Designing a minibinder against Asgard transcription factor E

Target, transcription factor E from the Asgard group: MYSKMILVDSYTKQPYLYIGGNEFLMSTQDADYNLLESVVREIGGDDAVKVAGLLDPKEETTDEAIAAGAEMKLNAVRKVLYRLYDARLAEFRRIRDKSTGWFIYFWRLKPHRVEELVINRKKTVYVKLKARLDYEQKFHFFKCEQNYCPRYTFDEAMENNFKCPECNGELRAFDNSEIVKKLSKKVKELRKSLEKSGADVDEIDNGIEEETGKIMAPDPATAAADSTGNSTQGSK

Starting binder, 84 residues: QEISFLEEEFFDLFLDVLEDFDDDDDFYVGEFAEDFVDIFSDMGNSDDEILELLDILINKEGRSDKQIKILEKIKEYVRRRIRR

Structure prediction before any mutation:
């Protein structure tokens, strides 16, 4: 018996995800499908994608049955299965046949690793965005008229007599309210997504203050201005 | 050279964030480019390797014009880092 985790509708040619008797249109889960296929392809190429497509998280399958379904040599299937096992994407149990003394291996998919990777990616992006939002809310910014020149904090601008270090133009107050609005929206969306995935967002938030301290002006020449207890943004 | 699944997943989420910003925010894409470089550097990539990864990302099938513009801006930021 073989179950498919990812299926293709024979009429529409649209992929869909099948888990525990439920089906989901791939247009709403394309990121998860792409991630699983990409991980499996990186591990063992197209052959690994074929083998993983015949595995199921709930129904065990023998290596012999997979070889038949994939139209692959048994030894090639076994090599792929052990690569998936080493990557923690598959696991097995084995039974010793007392009459022959041979082991029969039963394989299943471990999709939890894929979920962990998605959560870790969202966490990384959330931490970076929240730190950027906090930085935008903490400081006042100044910028010259040149689009390509960076922004400067008040302390940085004051150190340069409100002249841009890059072009020597006048630094004027920069309104970041639209940046704050856009960041706030994305931070809120990602926070909700992380909470739904079971992440401990309060623990994540506790680490963000350190990340905010790493935010630097694009010009390394201002690295010596770093100081604690001042609203100055330092860079290293 | 093939981009790893971790790099690609971060890239997709990062691009989704940046697509909300207007084209007039060139300086702000530059500030986010530090986060991009930071993460890929932590994965062991040099600045030259990051440029190669950006070329792979730009040439991937299905990129929008806006996504390409964002990636080109990040690429220019990395080039300026190398020249310093």
């Amino acid at each position: 018996m073989y179950s498919k985790m990812i299926l293709v509708d024979s009429y529409t040619k649209q992929p869909y995800l099948y888990i525990g008797g439920n089906e989901f249109l791939m247009s709403t889960q394309d990121a998860d499908y792409n991630l699983l296929e990409s991980v499996v392809r990186e591990i063992g190429g197209d052959d690994a994608v074929k083998v993983a497509g015949l595995l199921d998280p709930k129904e065990e399958t023998t290596d012999e049955a997979i070889a038949a379904g994939a139209e692959m040599k048994l030894n090639a299937v076994r090599k792929v299965l052990y690569r998936l096992y080493d990557a923690r994407l598959a696991e097995f149990r084995r039974i010793r046949d007392k009459s022959t003394g041979w082991f029969i291996y039963f394989w299943r998919l471990k999709p939890h690793r894929v979920e962990e990777l998605v959560i870790n990616r969202k966490k990384t992006v959330y931490v970076k965005l929240k730190a950027r939002l906090d930085y935008e809310q903490k400081f006042h910014f100044f910028k010259c008229e040149q689009n390509y020149c960076p922004r400067y904090t008040f302390d940085e601008a004051m150190e340069n007599n409100f002249k841009c270090p890059e072009c020597n133009g006048e630094l004027r107050a920069f309104d970041n309210s639209e940046i704050v609005k856009k960041l706030s929206k994305k931070v809120k969306e990602l926070r909700k997504s992380l909470e739904k995935s079971g992440a401990d967002v309060d623990e994540i938030d506790n680490g963000i203050e350190e990340e905010t301290g790493k935010i630097m002006a694009p010009d390394p020449a201002t690295a010596a201005a770093d100081s604690t207890g001042n609203s100055t943004q330092g860079s290293k | 050279q093939e981009i790893s699944f971790l790099e690609e997943e971060f890239f997709d989420l990062f691009l989704d964030v940046l697509e909300d910003f207007d084209d007039d925010d060139d300086f702000y894409v530059g500030e986010f480019a530090e986060d991009f470089v930071d993460i890929f550097s932590d994965m062991g990539n040099s600045d030259d390797e990051i440029l190669e990864l950006l070329d792979i990302l730009i040439n991937k099938e299905g990129r929008s014009d806006k996504q390409i513009k964002i990636l080109e801006k990040i690429k220019e930021y990395v080039r300026r880092r190398i020249r310093r």

The site was a largely helical surface where lysines and arginines surrounded small hydrophobic patches. The binder's first helix ran from target Leu35 past Arg121 and Val125 to Lys186. The following loop lay against target Ile179 and Leu183, and the second helix faced target Arg151, Arg132 and Lys128. All structures and binding effects here were computed, and none was measured experimentally.

Each mutant was made from the best design so far and compared with it. Swaps always refer to the binder.

1. E31R+R84E reversed two charges. Binder Glu31, on the second helix, had a salt bridge to target Arg151 and a backbone hydrogen bond with Arg132, close to the target's acidic Glu136. The binder's terminal Arg84 grazed target Pro220. Once the swaps were made, the predicted interaction was undermined, and they were dropped. No reliable pose emerged. An arginine at 31 may have been repelled by the target's arginines, though neither swap was tested alone.

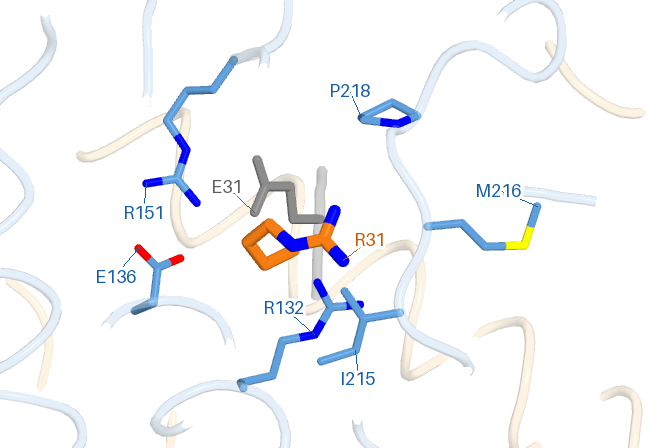
E31R overlaid on the earlier pose near target Arg132, Glu136 and Arg151, with the old side chain gray, the new one orange and target residues blue. Only one of the repeated predictions is pictured each time, with dashes for its possible hydrogen bonds; only those that persist from model to model count as bonds in the text.

2. L13H+D20M changed the first helix, where Leu13 rested on target Arg121 and Val125, and Asp20 bonded with target Lys182 and Lys186. The prediction, in summary, was a neutral change, which was not kept. The binder shifted, leaving His13 just brushing target Lys186 and Met20 just brushing target Lys182, while binder Glu9 left target Arg121. The contacts did not explain why these losses cost so little.

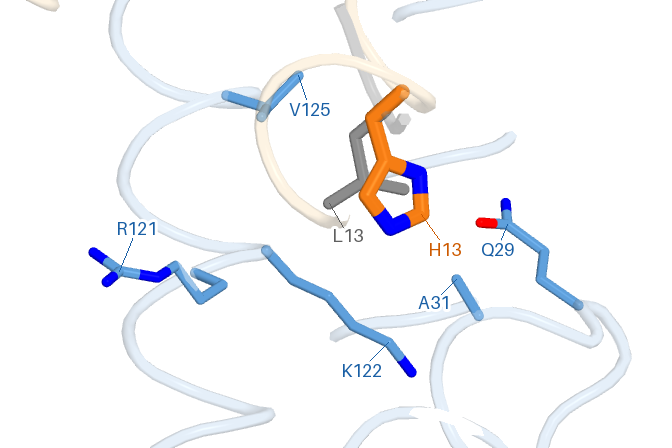
L13H beside target Arg121, Lys122 and Val125.

3. S4N+F5Q+D35E involved both interface helices. Binder Ser4 skimmed target Glu42, Phe5 lay on target Leu35 and Ser38, and Asp35 leaned on target Lys128 while pairing with Arg132. Taken together, the swaps appeared to disfavor modelled binding and were discarded. The binder could not be placed with confidence. A polar group beside target Leu35 or a lengthened acid at 35 could have been responsible.

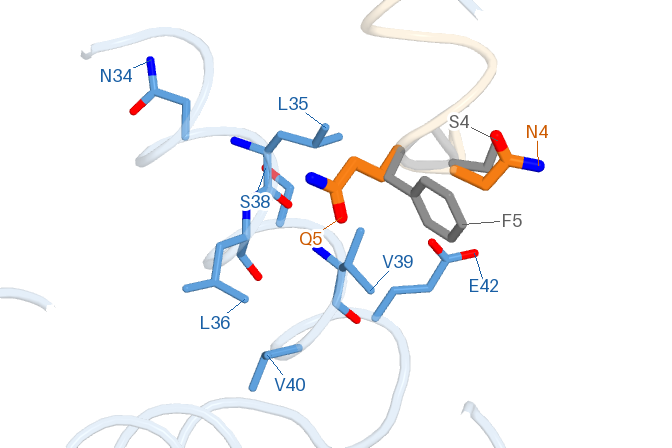
F5Q and S4N overlaid on the earlier pose near target Leu35, Ser38 and Glu42.

4. E9I replaced a first-helix glutamate that lay against target Arg121 without forming a salt bridge. With this swap, the predicted interaction was strengthened, and the mutant became the best design so far. Ile9 settled on target Val118, probably a better use of the position, since two branched hydrocarbons can shield each other from water. Elsewhere, binder Asp16 approached the like-charged target Glu189, and binder Phe32 lost touch with target Arg132.

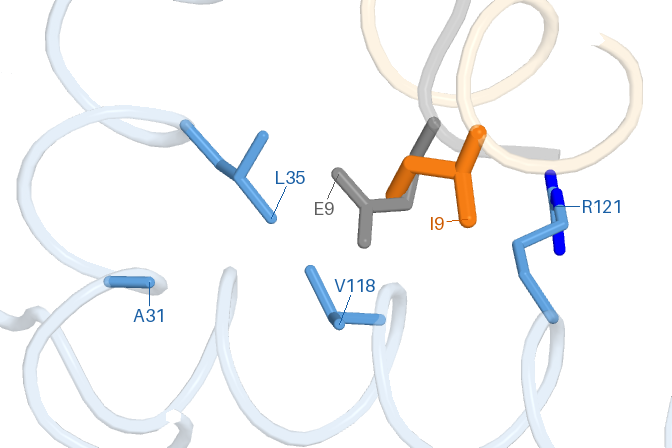
E9I beside target Leu35, Val118 and Arg121.

5. D25E+E34Q lengthened a loop acid and neutralized one on the second helix, neither of which held a steady target contact at this stage. The computed verdict was an improvement, and both were carried forward. In a shifted pose, Glu25 formed a salt bridge with target Lys182, Gln34 grazed target Arg132, and binder Tyr28 met target Arg151. Glutamate's extra reach plausibly helped, but its effect was not separated from that of E34Q.

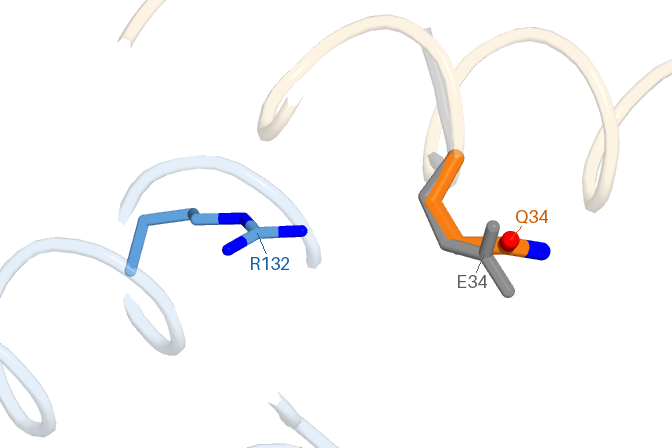
E34Q near target Arg132, with the previous binder overlaid on the new pose.

6. E31D removed one methylene from the glutamate that engaged target Arg132, Arg151 and Pro218. Taken on its own, it appeared to disfavor predicted binding strongly, so Glu31 stayed. Asp31 retained only the salt bridge to target Arg151. The pose moved, binder Tyr28 lost that arginine, and binder Leu6 traded target Val39 for Arg121. Charge alone was evidently insufficient, and the shorter acid may have pulled the binder out of position to reach its partner.

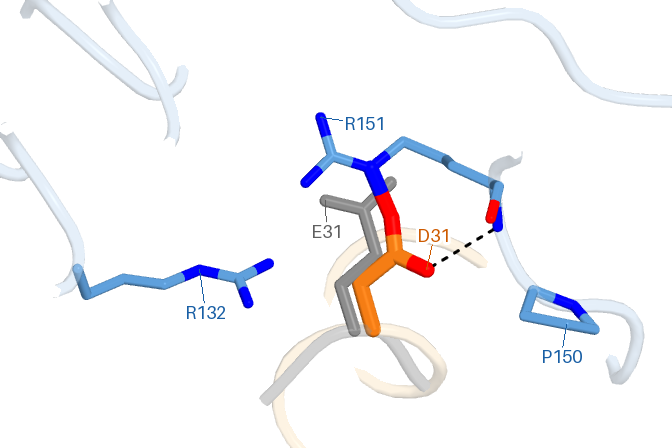
E31D near target Arg132, Pro150 and Arg151, with the previous binder overlaid on the new pose.

7. Y28F+E31K took the hydroxyl off second-helix Tyr28, which touched target Glu136, Arg151 and Ile179, and made the acidic partner of target Arg151 basic. Once both were made, the modelled interaction was severely undermined, and the mutant was set aside. There was no dependable pose to inspect. As with E31R, positive charge near the target's arginines was the natural suspect, although again it came with a second swap.

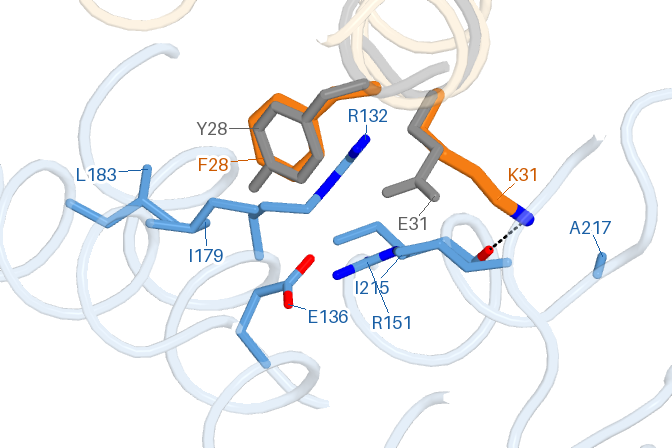
Y28F and E31K among target Arg132, Glu136, Arg151 and Ile179.

8. E31V+R84T removed two salt bridges, from binder Glu31 to target Arg151 and from binder Arg84 to target Asp219. In sum, the predicted change was neutral, and it was not adopted. Val31 kept the backbone hydrogen bond with target Arg132 and nestled against that residue, while Thr84 met target Ala224. The pose shifted, with gains including binder Phe14 on target Leu129 and binder Asp42 pairing with target Lys128. These may have offset the losses, so an acid at 31 was apparently not indispensable.

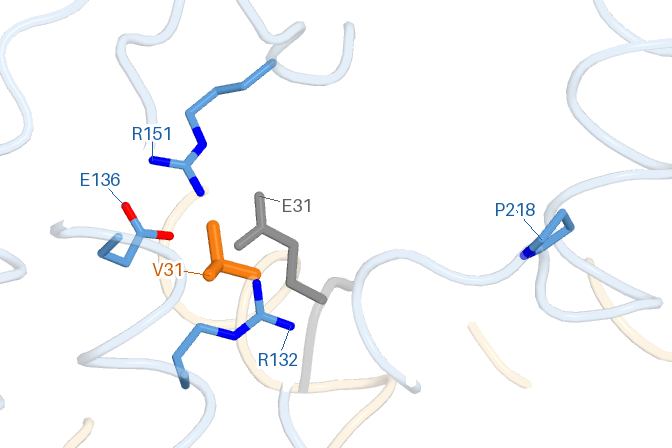
E31V beside target Arg132, Glu136, Arg151 and Pro218.

9. Y28F+F32Q altered neighboring rings on the second helix. Tyr28 lay against target Glu136, Arg151 and Ile179, and Phe32 covered target Leu129, Arg132 and Leu183. As a pair, the swaps appeared to disfavor computed binding and were rejected. Phe28 contacted target Arg132, Ile179 and Leu183, whereas Gln32 only hydrogen-bonded to Arg132. Binder Asp38 also lost its salt bridge with target Lys128. An amide was probably a poor substitute for a ring over the leucines.

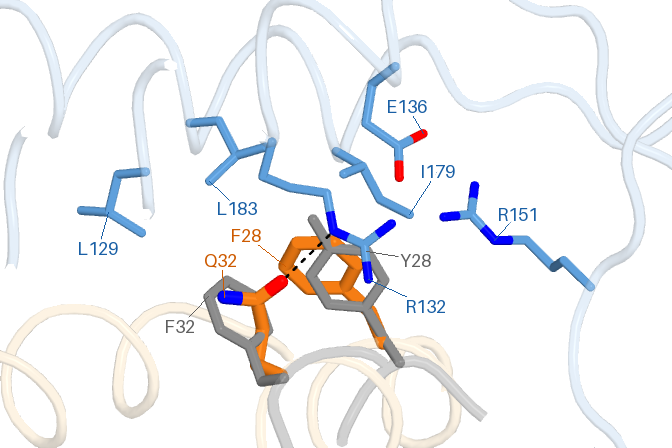
Y28F and F32Q near target Leu129, Arg132, Ile179 and Leu183.

10. F10Y+D16S changed first-helix Phe10, seated on target Arg121, Thr124 and Val125, and Asp16, paired with target Lys186 near Glu189. With both in place, the predicted interaction was preserved, and the best design so far stood. Tyr10 kept the same partners, and Ser16 made a backbone hydrogen bond with target Lys186. Removing the acid sacrificed an attraction but also relieved a repulsion, which may have roughly cancelled.

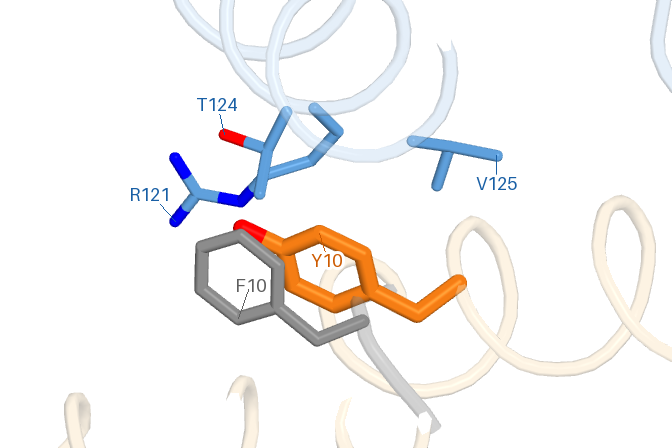
F10Y against target Arg121, Thr124 and Val125.

11. E7D+F10Y+Y28F shortened first-helix Glu7, which had no steady partner, and revisited the rings on target Val125 and Ile179. The overall prediction was an improvement, and all three were kept. Asp7 formed a salt bridge with target Arg121, which binder Leu6 also engaged. Tyr10 held its place, and Phe28 again met target Arg132, Ile179 and Leu183. The new ion pair and more hydrophobic packing could both have contributed. Phe28's presence here also pointed to E31K and F32Q as the likelier culprits in mutants 7 and 9.

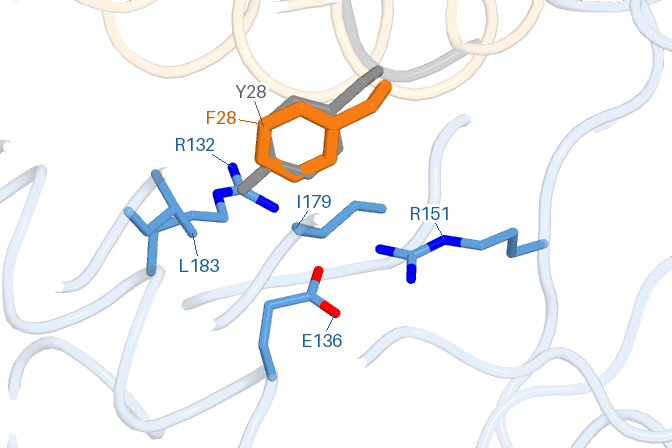
Y28F among target Arg132, Glu136, Arg151, Ile179 and Leu183.

12. F5A+D48E removed the ring lying on target Leu35 and Ser38 and lengthened a third-helix acid with no lasting target contact. Together they appeared to favor modelled binding, and both were retained. Ala5 kept only the backbone hydrogen bond with target Glu42, Glu48 found no partner, and binder Leu6 lost its backbone bond with target Arg121. The contacts offered no explanation for the gain, but the ring seemed dispensable.

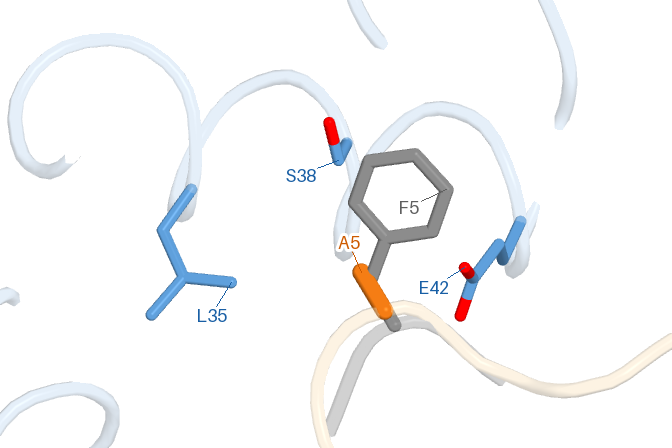
F5A beside target Leu35, Ser38 and Glu42.

13. E8K+F21Y reversed a first-helix charge that had no steady partner and added a hydroxyl to loop residue Phe21, which covered target Ile179, Lys182 and Leu183. After these swaps, the predicted interaction was much as before, and neither was kept. Lys8 remained unengaged. Binder Tyr21 and Phe28 both lost target Leu183 while binder Phe32 picked it up, suggesting that the rings could cover for one another.

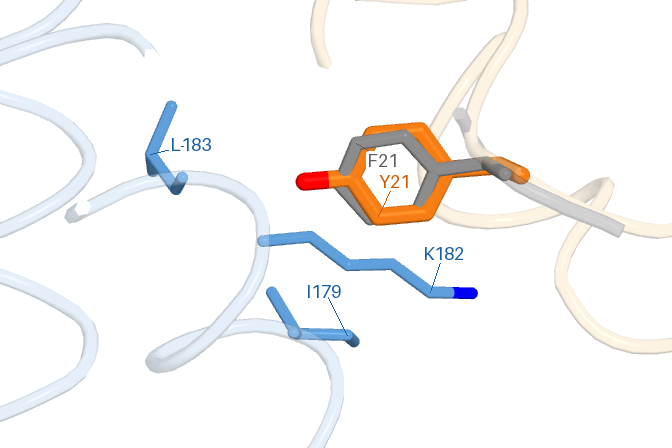
F21Y near target Ile179, Lys182 and Leu183.

14. A5I+D20Y enlarged both ends of the first helix, where Ala5 bonded through the backbone with target Glu42 and Asp20 engaged target Lys182 and Lys186. The computed result was a neutral change, not carried forward. Ile5 contacted target Leu35, Ser38, Val39 and Glu42. Tyr20 lay along target Lys182, Lys185 and Lys186, hydrogen-bonding to Lys185. The added packing may only have repaid the loss of Asp20's salt bridge.

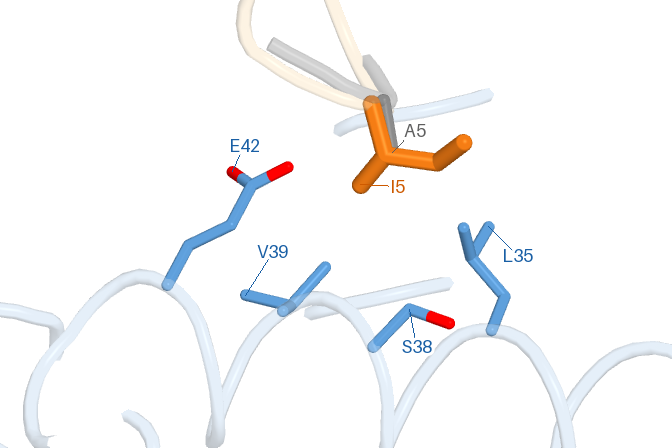
A5I beside target Leu35, Ser38, Val39 and Glu42.

15. E2K+D26A changed Glu2, free of steady contacts near the binder's amino terminus, and second-helix Asp26, which brushed target Asn147. The pair appeared binding-neutral in the prediction and was left out. Neither new residue held a target contact, so both positions were probably too peripheral to matter much.

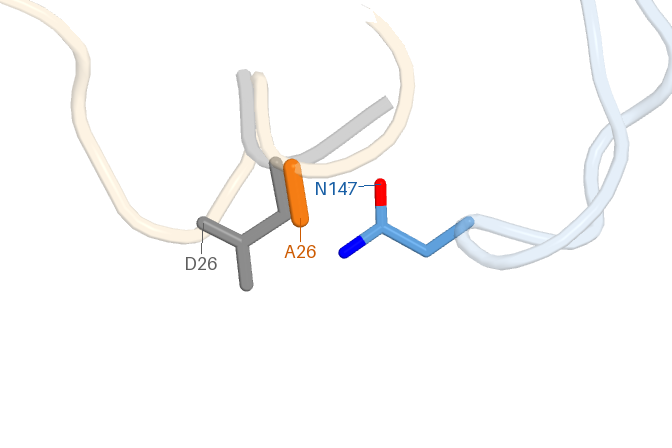
D26A near target Asn147.

The best design overall was mutant 12, carrying E7D+E9I+F10Y+D25E+Y28F+E34Q from earlier rounds along with its own F5A+D48E. Its predicted binding was far better than the starting design's, and its interface was modelled with confidence.

Final binder: QEISALDEIYFDLFLDVLEDFDDDEDFFVGEFAQDFVDIFSDMGNSDEEILELLDILINKEGRSDKQIKILEKIKEYVRRRIRR

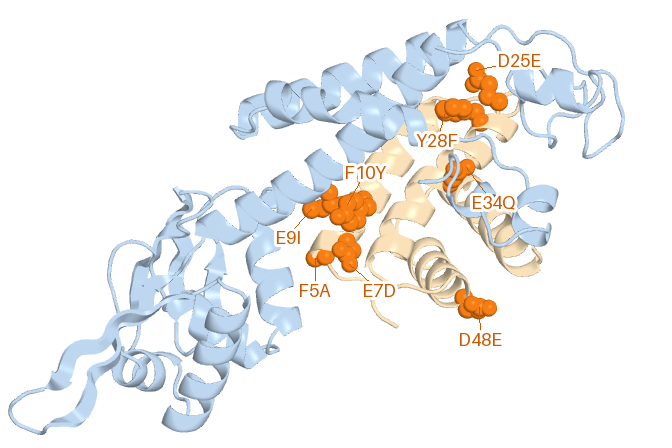
The whole final complex, with the target pale blue, the binder pale orange and side chains that differ from the start as orange spheres.

The predictions favored a hydrophobic binder face edged with acids. On the first helix, that meant aliphatic Leu6, Ile9, Leu13 and Val17 and a ring at 10, covering the target from Leu35 and Val118 to Val125 and Leu129. Ile9 was the only gain isolated by a single swap. Further along, binder Phe21, Phe27, Phe28 and Phe32 clustered around target Leu129, Phe174, Ile179 and Leu183, while binder Ile39 rested on target Thr124 and Lys128. The favored designs set acids at binder positions 7, 16, 20, 25, 31 and 35, within reach of target Arg121, Lys186, Lys182, Arg151 and Arg132, although those at 16 and 20 seemed replaceable.

At binder position 31, the predictions favored glutamate, tolerated valine alongside R84T, and argued against aspartate and probably any positive charge. They also cautioned against a polar replacement for Phe32 and against the combination S4N+F5Q+D35E. Alanine sufficed at 5, and added bulk at 5 and 20 together brought no predicted benefit.